User: The target is a cupin domain from Paludibacterium: MTAFVLHTLPAAGRLQEPDTDHVLATVRASQLLLINLVPGSYAFESHAHSEYLLCLSGTLVLEDDAGGQAAAQVGEMIEIPPGLRHRFAPTSDAVIVTVAQNG

The starting design is an 81-residue minibinder: NIKLIILIEIANLIAEAITIIKNLKELNEIEQQQQQRQQQGQQQEGELTPEEIERNRKRLQDRLMRTLDALRAAERELAAQ

Predicted structure:
Amino acid sequence: MTAFVLHTLPAAGRLQEPDTDHVLATVRASQLLLINLVPGSYAFESHAHSEYLLCLSGTLVLEDDAGGQAAAQVGEMIEIPPGLRHRFAPTSDAVIVTVAQNG
Amino acid sequence: NIKLIILIEIANLIAEAITIIKNLKELNEIEQQQQQRQQQGQQQEGELTPEEIERNRKRLQDRLMRTLDALRAAERELAAQ
């Protein structure tokens, strides 16, 4: 690649198929993911490593399995610690970028 | 030491793959329990629709495949050192 690349992430995010991981970049084993997050029900999950979720448009809401919640507006980021069971709250409606730390 | 860095990556990728497999097993258990309740005429609010279950499963499966691809790439990199 011989030029700078601009990613217009809020617009590009809304063009993606809902609730799918669109890989923007890979750095070693970690991936930068773009997600068009739409309202709906989600199953709980956890990860072996931290996950970082940056809100680029709309509102991102996460909930844990003990009644805790966190919300991010545009420009805010939520860090999910390793092992924390979490899911997107049904009201989440956002374009987000995540860092899936695999290594 | 590049070999050590790659070995740490491999260990982390294995741990992540195990975690994703755990998440998939839990999703499958949720699906099975919902099907048993529906066959018994018992439904609960907050259940995932079949479409929601499949969407969650596909996301986890896709992430597992990418993790396994990264693991294979890390193993090739280690062998080249």
């Amino acid at each position: 690649m011989t030029a700078f690349v601009l990613h217009t992430l809020p617009a590009a995010g809304r063009l993606q198929e809902p609730d799918t991981d669109h890989v923007l970049a890979t750095v070693r084993a970690s991936q930068l993911l773009l997600i068009n997050l739409v309202p709906g029900s989600y199953a709980f999950e956890s990860h072996a490593h931290s996950e970082y979720l940056l809100c680029l448009s709309g509102t991102l809401v996460l909930e844990d399995d003990a009644g805790g919640q966190a919300a991010a507006q545009v420009g805010e980021m939520i860090e999910i610690p390793p092992g924390l069971r979490h899911r997107f709250a049904p009201t989440s409606d956002a374009v987000i970028v995540t860092v899936a730390q695999n290594g | 030491n590049i070999k050590l860095i790659i070995l740490i990556e491999i260990a982390n990728l294995i741990a992540e793959a195990i975690t994703i497999i755990k998440n998939l097993k839990e999703l499958n258990e949720i699906e099975q329990q919902q099907q048993q309740r529906q066959q018994q005429g018992q439904q609960q609010e907050g259940e995932l629709t079949p479409e929601e279950i499949e969407r969650n499963r596909k996301r986890l499966q896709d992430r597992l495949m990418r993790t396994l691809d990264a693991l294979r790439a890390a193993e090739r990199e280690l062998a080249a050192q």

Where do they meet?

Reply: Mostly at the target's loops. The binder's first helix lies against target Arg28, Ala29 and Glu45 to His49. Its connecting loop meets target Ser41 to Ala43, and its second helix reaches target Ser41, Arg28 and an acidic patch that includes Asp21, Glu45 and Glu51. None of these binders has been made or tested, so all structures and outcomes are computed.

User: What is the expected outcome of changing binder alanine 73 to lysine?

Reply: Binding is likely comparable to the start, which remains the current lead. Neither side chain makes steady contact with the target from this spot on the second helix, so the added charge apparently finds no partner.

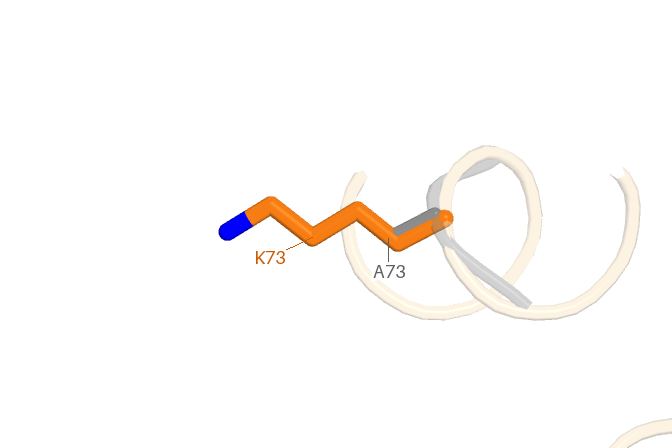
Alanine 73 to lysine, with the old side chain gray and the new one orange; target residues, blue in these close-ups, are too distant to appear. Throughout, dashed lines are the polar contacts of just the one model drawn; the discussion ignores those that don't recur across predictions.

User: Does asparagine 56 to glutamine give the target a stronger partner?

Reply: Yes, a far stronger one by prediction, and it becomes the current lead. On the second helix, Asn56 only grazes target Ser41, Tyr42 and Ala43. Gln56 hydrogen-bonds to the backbone of Ser41 and Ala43 and packs against Tyr42, probably because its extra methylene brings the amide within reach. Binder Glu47 also gains a backbone hydrogen bond to target Ser41, though binder Asn12 loses its bond to target His49.

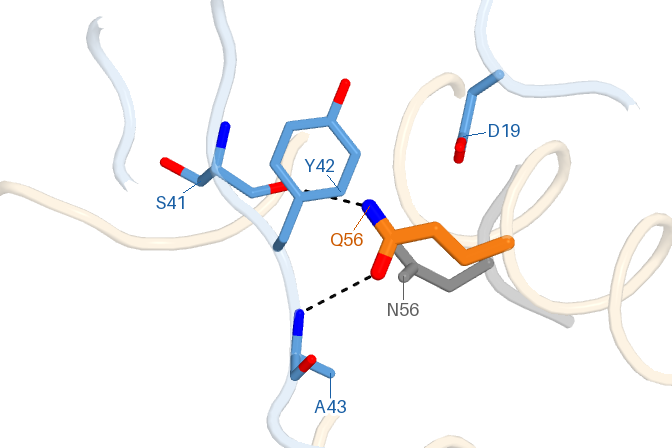
Asparagine 56 to glutamine, with target Asp19, Ser41, Tyr42 and Ala43.

User: Is leucine 13 to valine, together with threonine 19 to valine, an improvement?

Reply: Yes, a predicted improvement, and both carry forward. On the first helix, Val13 largely gives up leucine's packing on target Ala29 and Asn102. Val19, with a methyl replacing threonine's hydroxyl, keeps target His47 and adds Ala48, while binder Glu16 gains contacts with that same pair. A snugger fit there may explain the gain, but neither substitution can be credited alone.

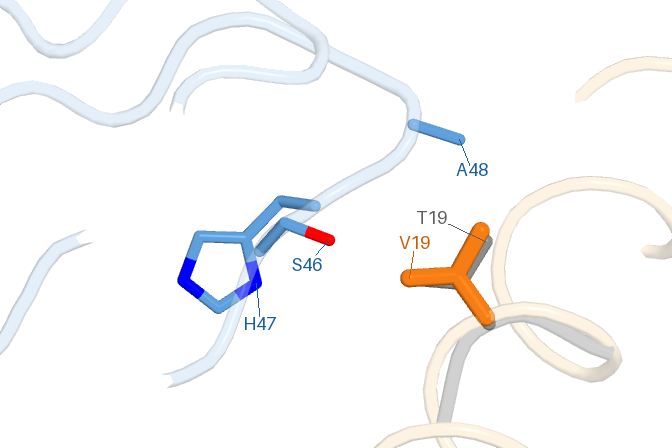
Threonine 19 to valine, with target Ser46, His47 and Ala48.

User: What should I expect from alanine 15 to proline?

Reply: Binding likely comparable to the current lead, which stays. Either residue only brushes target Ala48. Proline often strains a helix, but here lost and gained contacts seem to balance: target His49, for instance, loses a hydrogen bond to binder Glu16 and gains a backbone one with binder Asn12.

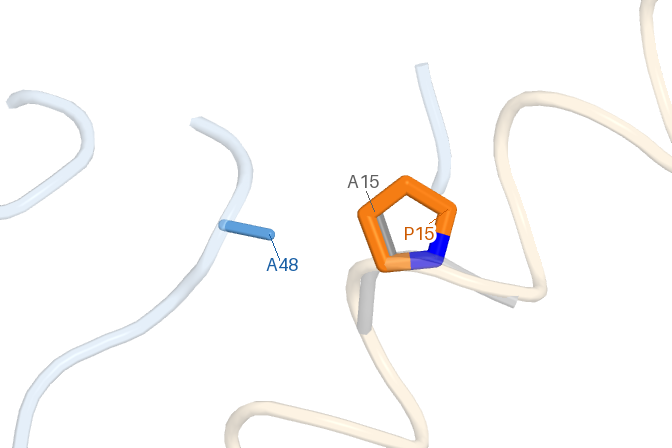
Alanine 15 to proline, with target Ala48.

User: Would glutamate 9 to aspartate make a stronger partner?

Reply: No, a weaker one in the model, so it is dropped. From the first helix, Glu9 forms a salt bridge with target Arg28, packs on Arg28 and Ala29, and hydrogen-bonds to the Ala29 backbone. The shorter aspartate keeps only the salt bridge, suggesting that reach matters as well as charge.

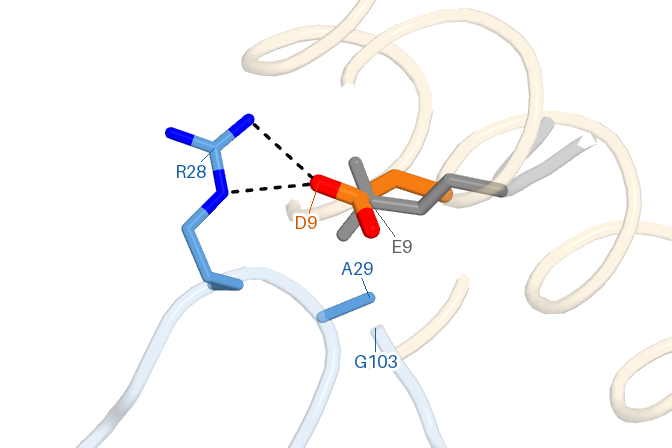
Glutamate 9 to aspartate, with target Arg28, Ala29 and Gly103.

User: Does leucine 60 to arginine improve binding?

Reply: Yes, it is predicted to, and this variant becomes the current lead. Leu60, on the second helix, hardly reaches target Glu45. Arginine packs against it and forms a salt bridge, so a long, positive side chain appears to suit this acidic patch. Nearby, binder Arg59 gains a salt bridge to target Asp21 as binder Arg63 loses one.

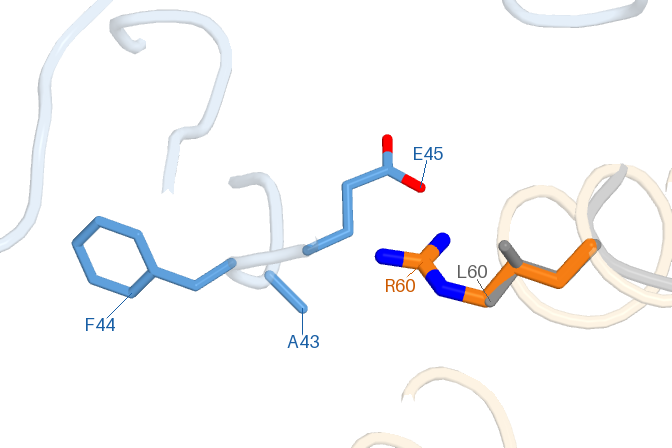
Leucine 60 to arginine, with target Ala43, Phe44 and Glu45.

User: What is the expected result of returning glutamine 56 to asparagine?

Reply: Binding is likely far weaker than the current lead's, so glutamine stays. Asparagine hydrogen-bonds to the backbone of target Ala43 but loses the Ser41 bond and the Tyr42 packing. Binder Arg59, Arg60 and Arg63 also shift their contacts. The amide is the same, which again points to length.

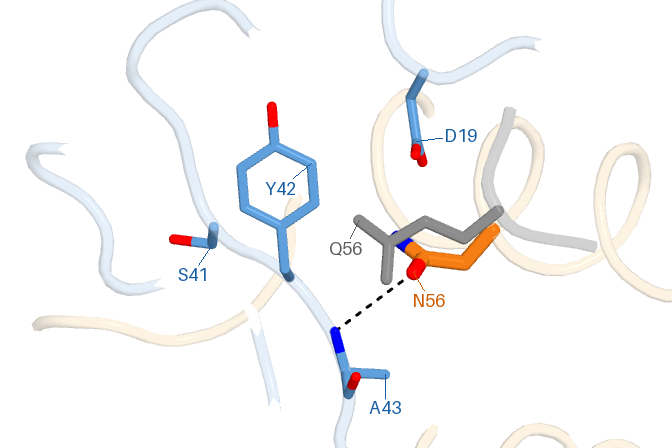
Glutamine 56 to asparagine, with target Asp19, Ser41, Tyr42 and Ala43.

User: Do asparagine 23 to leucine and leucine 48 to valine together give a stronger partner?

Reply: No, a far weaker one by prediction, and both are discarded. In the current lead, first-helix Asn23 packs on target Glu45 and hydrogen-bonds to the Ser46 backbone, while Leu48 in the loop rests on target Ser41. The variant has no reliable modelled position on the target. Leucine's side chain cannot hydrogen-bond and valine has less reach, but this round cannot separate their effects.

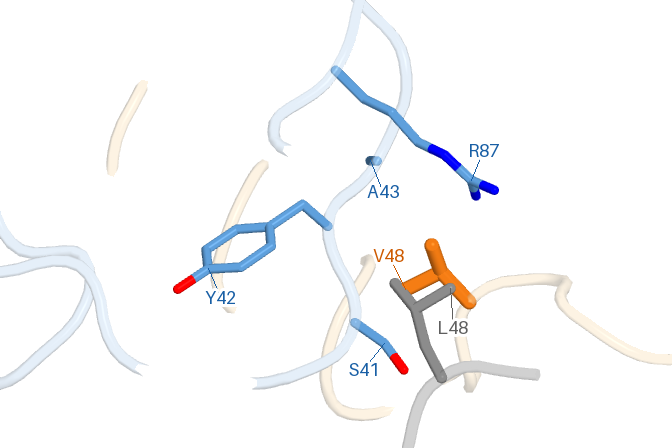
Leucine 48 to valine, with target Ser41, Tyr42, Ala43 and Arg87.

User: Is glutamate 47 to alanine, plus alanine 70 to leucine, an improvement?

Reply: No, a predicted regression, and neither is kept. In the binder's loop, Glu47 makes a backbone hydrogen bond to target Ser41, which Ala47 merely skims. On the second helix, Leu70 keeps alanine's packing on target Ala29 and adds Asn102. The lost bond may outweigh the added packing, though either substitution could be responsible.

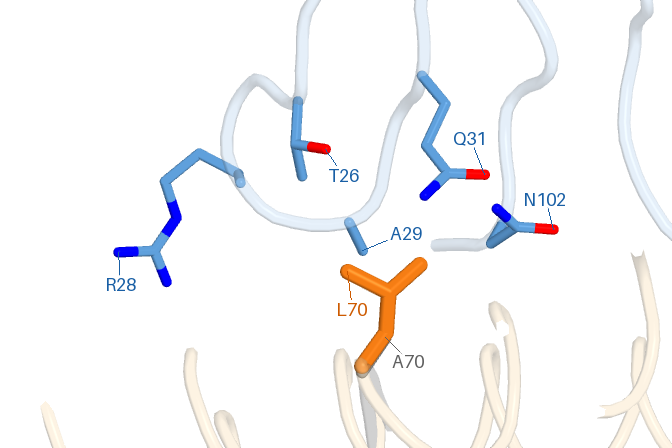
Alanine 70 to leucine, with target Thr26, Arg28, Ala29, Gln31 and Asn102.

User: How is leucine 27 to glutamine expected to fare?

Reply: Binding is likely much impaired, so the current lead stands. Leu27, on the first helix, has only a glancing contact with target Ala43, and glutamine has no steady one. Binder Arg60 also stops packing on target Glu45. These small changes hardly explain so large a drop; perhaps the leucine supports the binder's own fold.

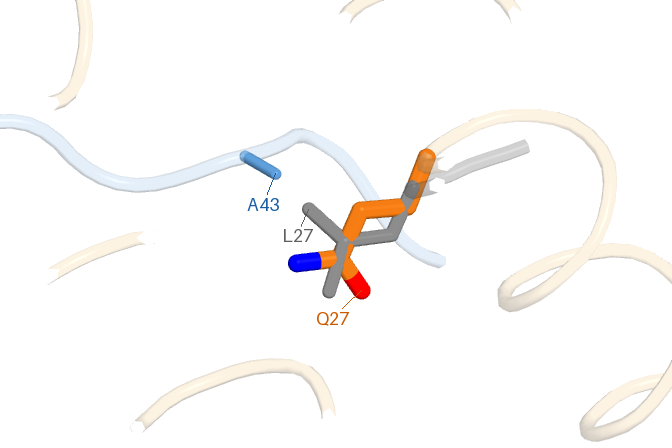
Leucine 27 to glutamine, with target Ala43.

User: Would alanine 15 to serine with leucine 48 to aspartate make a stronger partner?

Reply: No, the prediction is a far weaker one, and both are dropped. Ala15's light touch on target Ala48 and Leu48's packing on target Ser41 give way to a complex too uncertain to read. Since position 15 tolerates proline, the charge at 48 is the likelier cause, but that is an inference.

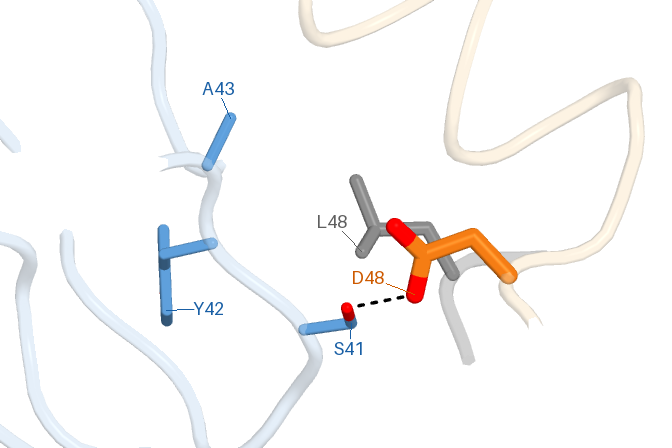
Leucine 48 to aspartate, with target Ser41, Tyr42 and Ala43.

User: Does glutamate 16 to valine, combined with glycine 46 to proline, improve binding?

Reply: No, a large predicted regression, so neither carries forward. From the first helix, Glu16 packs along target His47, Ala48 and His49 and hydrogen-bonds to His47 and the Ala48 backbone. Gly46, in the loop, sits at the fringe of target Ser41. The variant finds no dependable binding arrangement. Valine cannot make glutamate's bonds and proline restricts the loop, so either could be the cause.

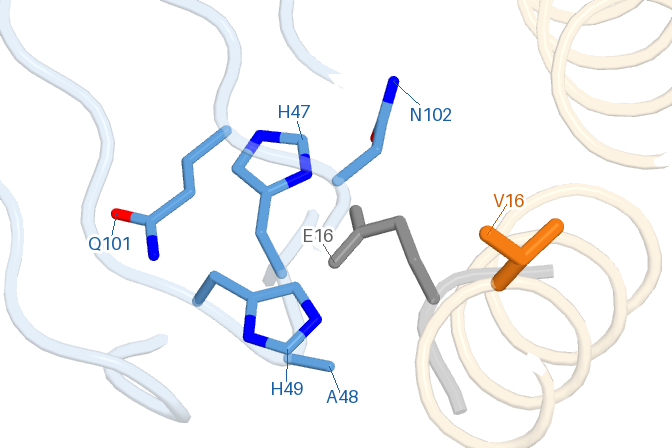
Glutamate 16 to valine, laid onto the earlier design's pose, with target His47, Ala48, His49, Gln101 and Asn102.

User: What is the expected outcome of glutamate 16 to glutamine?

Reply: Binding is likely impaired, and glutamate stays. Gln16 keeps the bond to the target's Ala48 backbone and packs on Ala48, His49 and Asn102, but lets go of His47. So does binder Arg63. The two side chains are similar in size, so the carboxylate probably matters for holding that histidine.

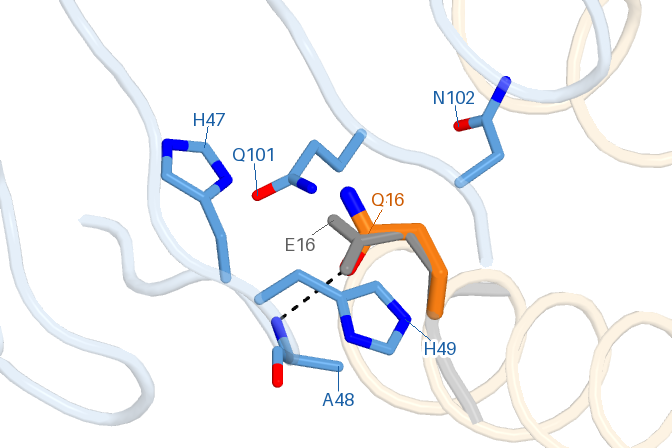
Glutamate 16 to glutamine, with target His47, Ala48, His49, Gln101 and Asn102.

User: Does asparagine 12 to isoleucine give a stronger partner?

Reply: No, a much weaker one in the model, and it is set aside. Asn12, on the first helix, packs on target His49 and shares a backbone hydrogen bond with it. Ile12 makes no steady contact, the binder shifts, and binder Glu16 loses contacts with target His47 and Ala48. A branched, nonpolar side chain may fit poorly beside this loop.

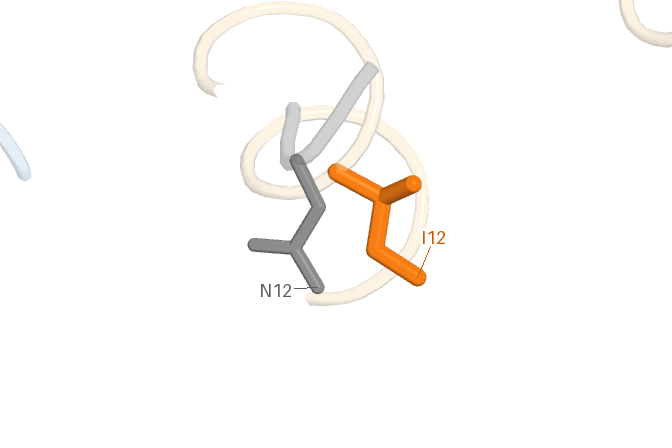
Asparagine 12 to isoleucine, with the old binder laid onto the new pose and no target residue close enough to draw.

User: Is leucine 48 to glutamate an improvement?

Reply: No, a large predicted regression, and leucine stays. Leu48 packs on target Ser41, whereas the glutamate variant cannot be placed with confidence. This round isolates position 48. Alongside the valine and aspartate variants, it suggests a need for leucine's nonpolar bulk, perhaps to shape the binder's loop as well as to touch the target.

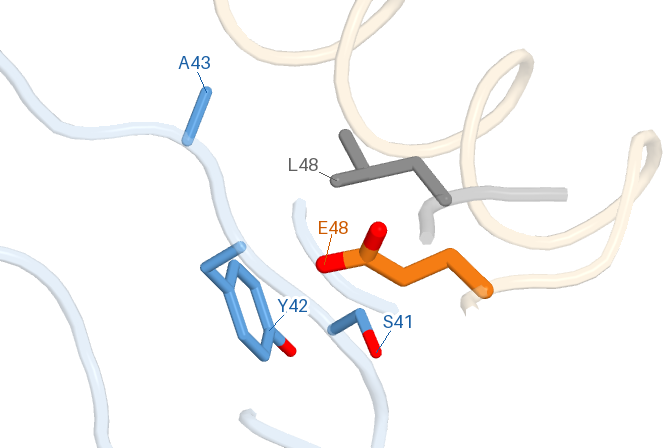
Leucine 48 to glutamate, laid onto the earlier design's pose, with target Ser41, Tyr42 and Ala43.

User: What should I expect from glutamate 16 to leucine?

Reply: Binding likely far below the current lead's, so it is not kept. Leucine cannot reproduce the hydrogen bonds to target His47 and Ala48, and no trustworthy complex emerges. Glutamine, which keeps the Ala48 bond, costs less, so polar bonding seems central here.

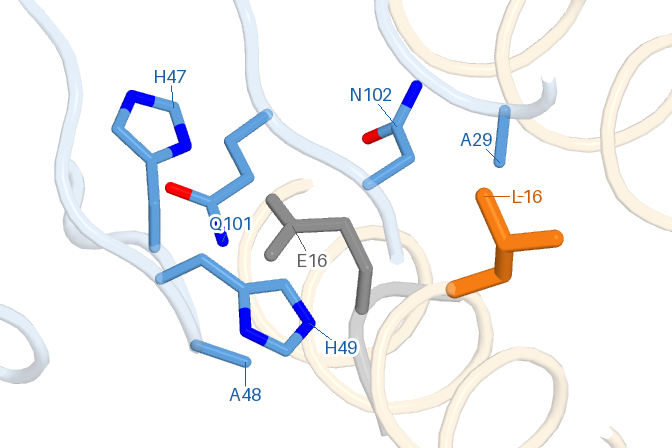
Glutamate 16 to leucine, laid onto the earlier design's pose, with target Ala29, His47, Ala48, His49, Gln101 and Asn102.

User: Would glutamate 9 to phenylalanine make a stronger partner?

Reply: No, a weaker one by prediction, and glutamate remains. The ring packs on target Arg28, Ala29 and Gly103 but forfeits the salt bridge to Arg28. As aspartate also falls short, the position appears to favor glutamate's charge and length together.

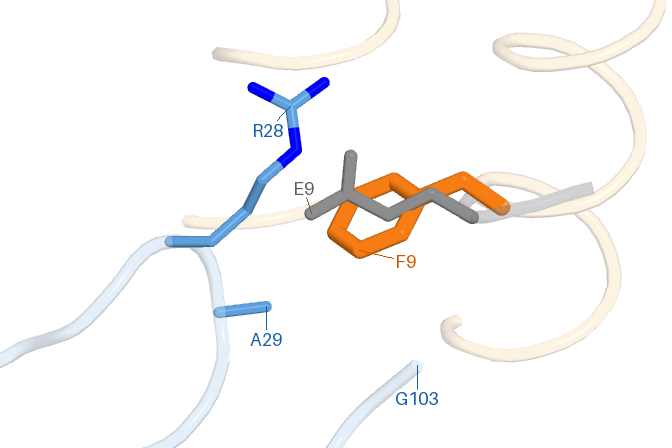
Glutamate 9 to phenylalanine, with target Arg28, Ala29 and Gly103.

User: Does glutamate 52 to tyrosine improve binding?

Reply: No, a predicted regression, leaving the current lead unchanged. On the second helix, Glu52 packs on target Gly40 and Ser41 and hydrogen-bonds to the Ser41 backbone. Tyrosine keeps Gly40 but bonds to the backbone of target Pro39 instead. Losing Ser41 plausibly costs more than the new bond returns.

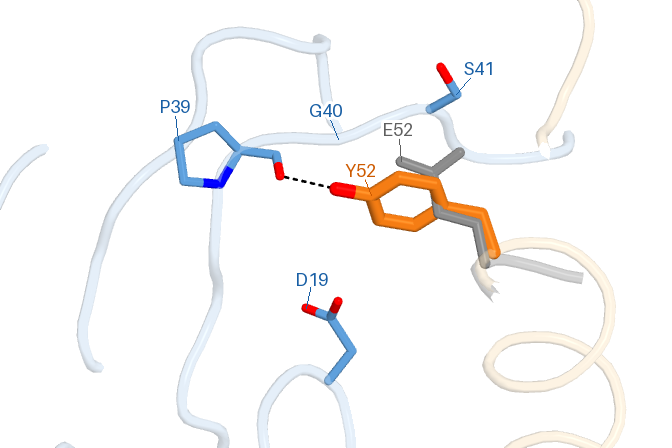
Glutamate 52 to tyrosine, with target Asp19, Pro39, Gly40 and Ser41.

User: Which design is best overall, and what does this target want?

Reply: The best combines leucine 13 to valine, threonine 19 to valine, asparagine 56 to glutamine and leucine 60 to arginine. It has a confidently modelled interface and is predicted to bind far better than the start.

Its sequence is: NIKLIILIEIANVIAEAIVIIKNLKELNEIEQQQQQRQQQGQQQEGELTPEEIERQRKRRQDRLMRTLDALRAAERELAAQ

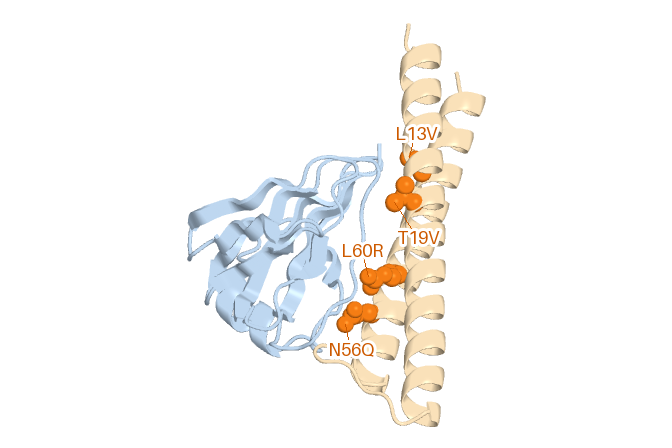
The whole final complex, with the target pale blue, the binder pale orange and side chains that differ from the start as orange spheres.

The predictions favor polar side chains long enough to reach the target's loop backbones. At target Ser41 to Ala43, that means binder Gln56 and Glu52, with nonpolar Leu48 alongside. At target His47 to His49, it means acidic Glu16, flanked by small, polar Asn12 and by Val19, whose predicted benefit is seen only together with Val13.

They also favor complementary charge: binder Glu9 for target Arg28, and Arg60 for target Glu45. Binder Arg59, Arg63 and Arg66 pair with the same acidic patch, although no round varies them.

The predictions argue against shortening binder positions 9 or 56, putting nonpolar or aromatic side chains at 9, 12, 16 or 52, and making 48 acidic. They also favor keeping leucine at 27, however little of the target it touches.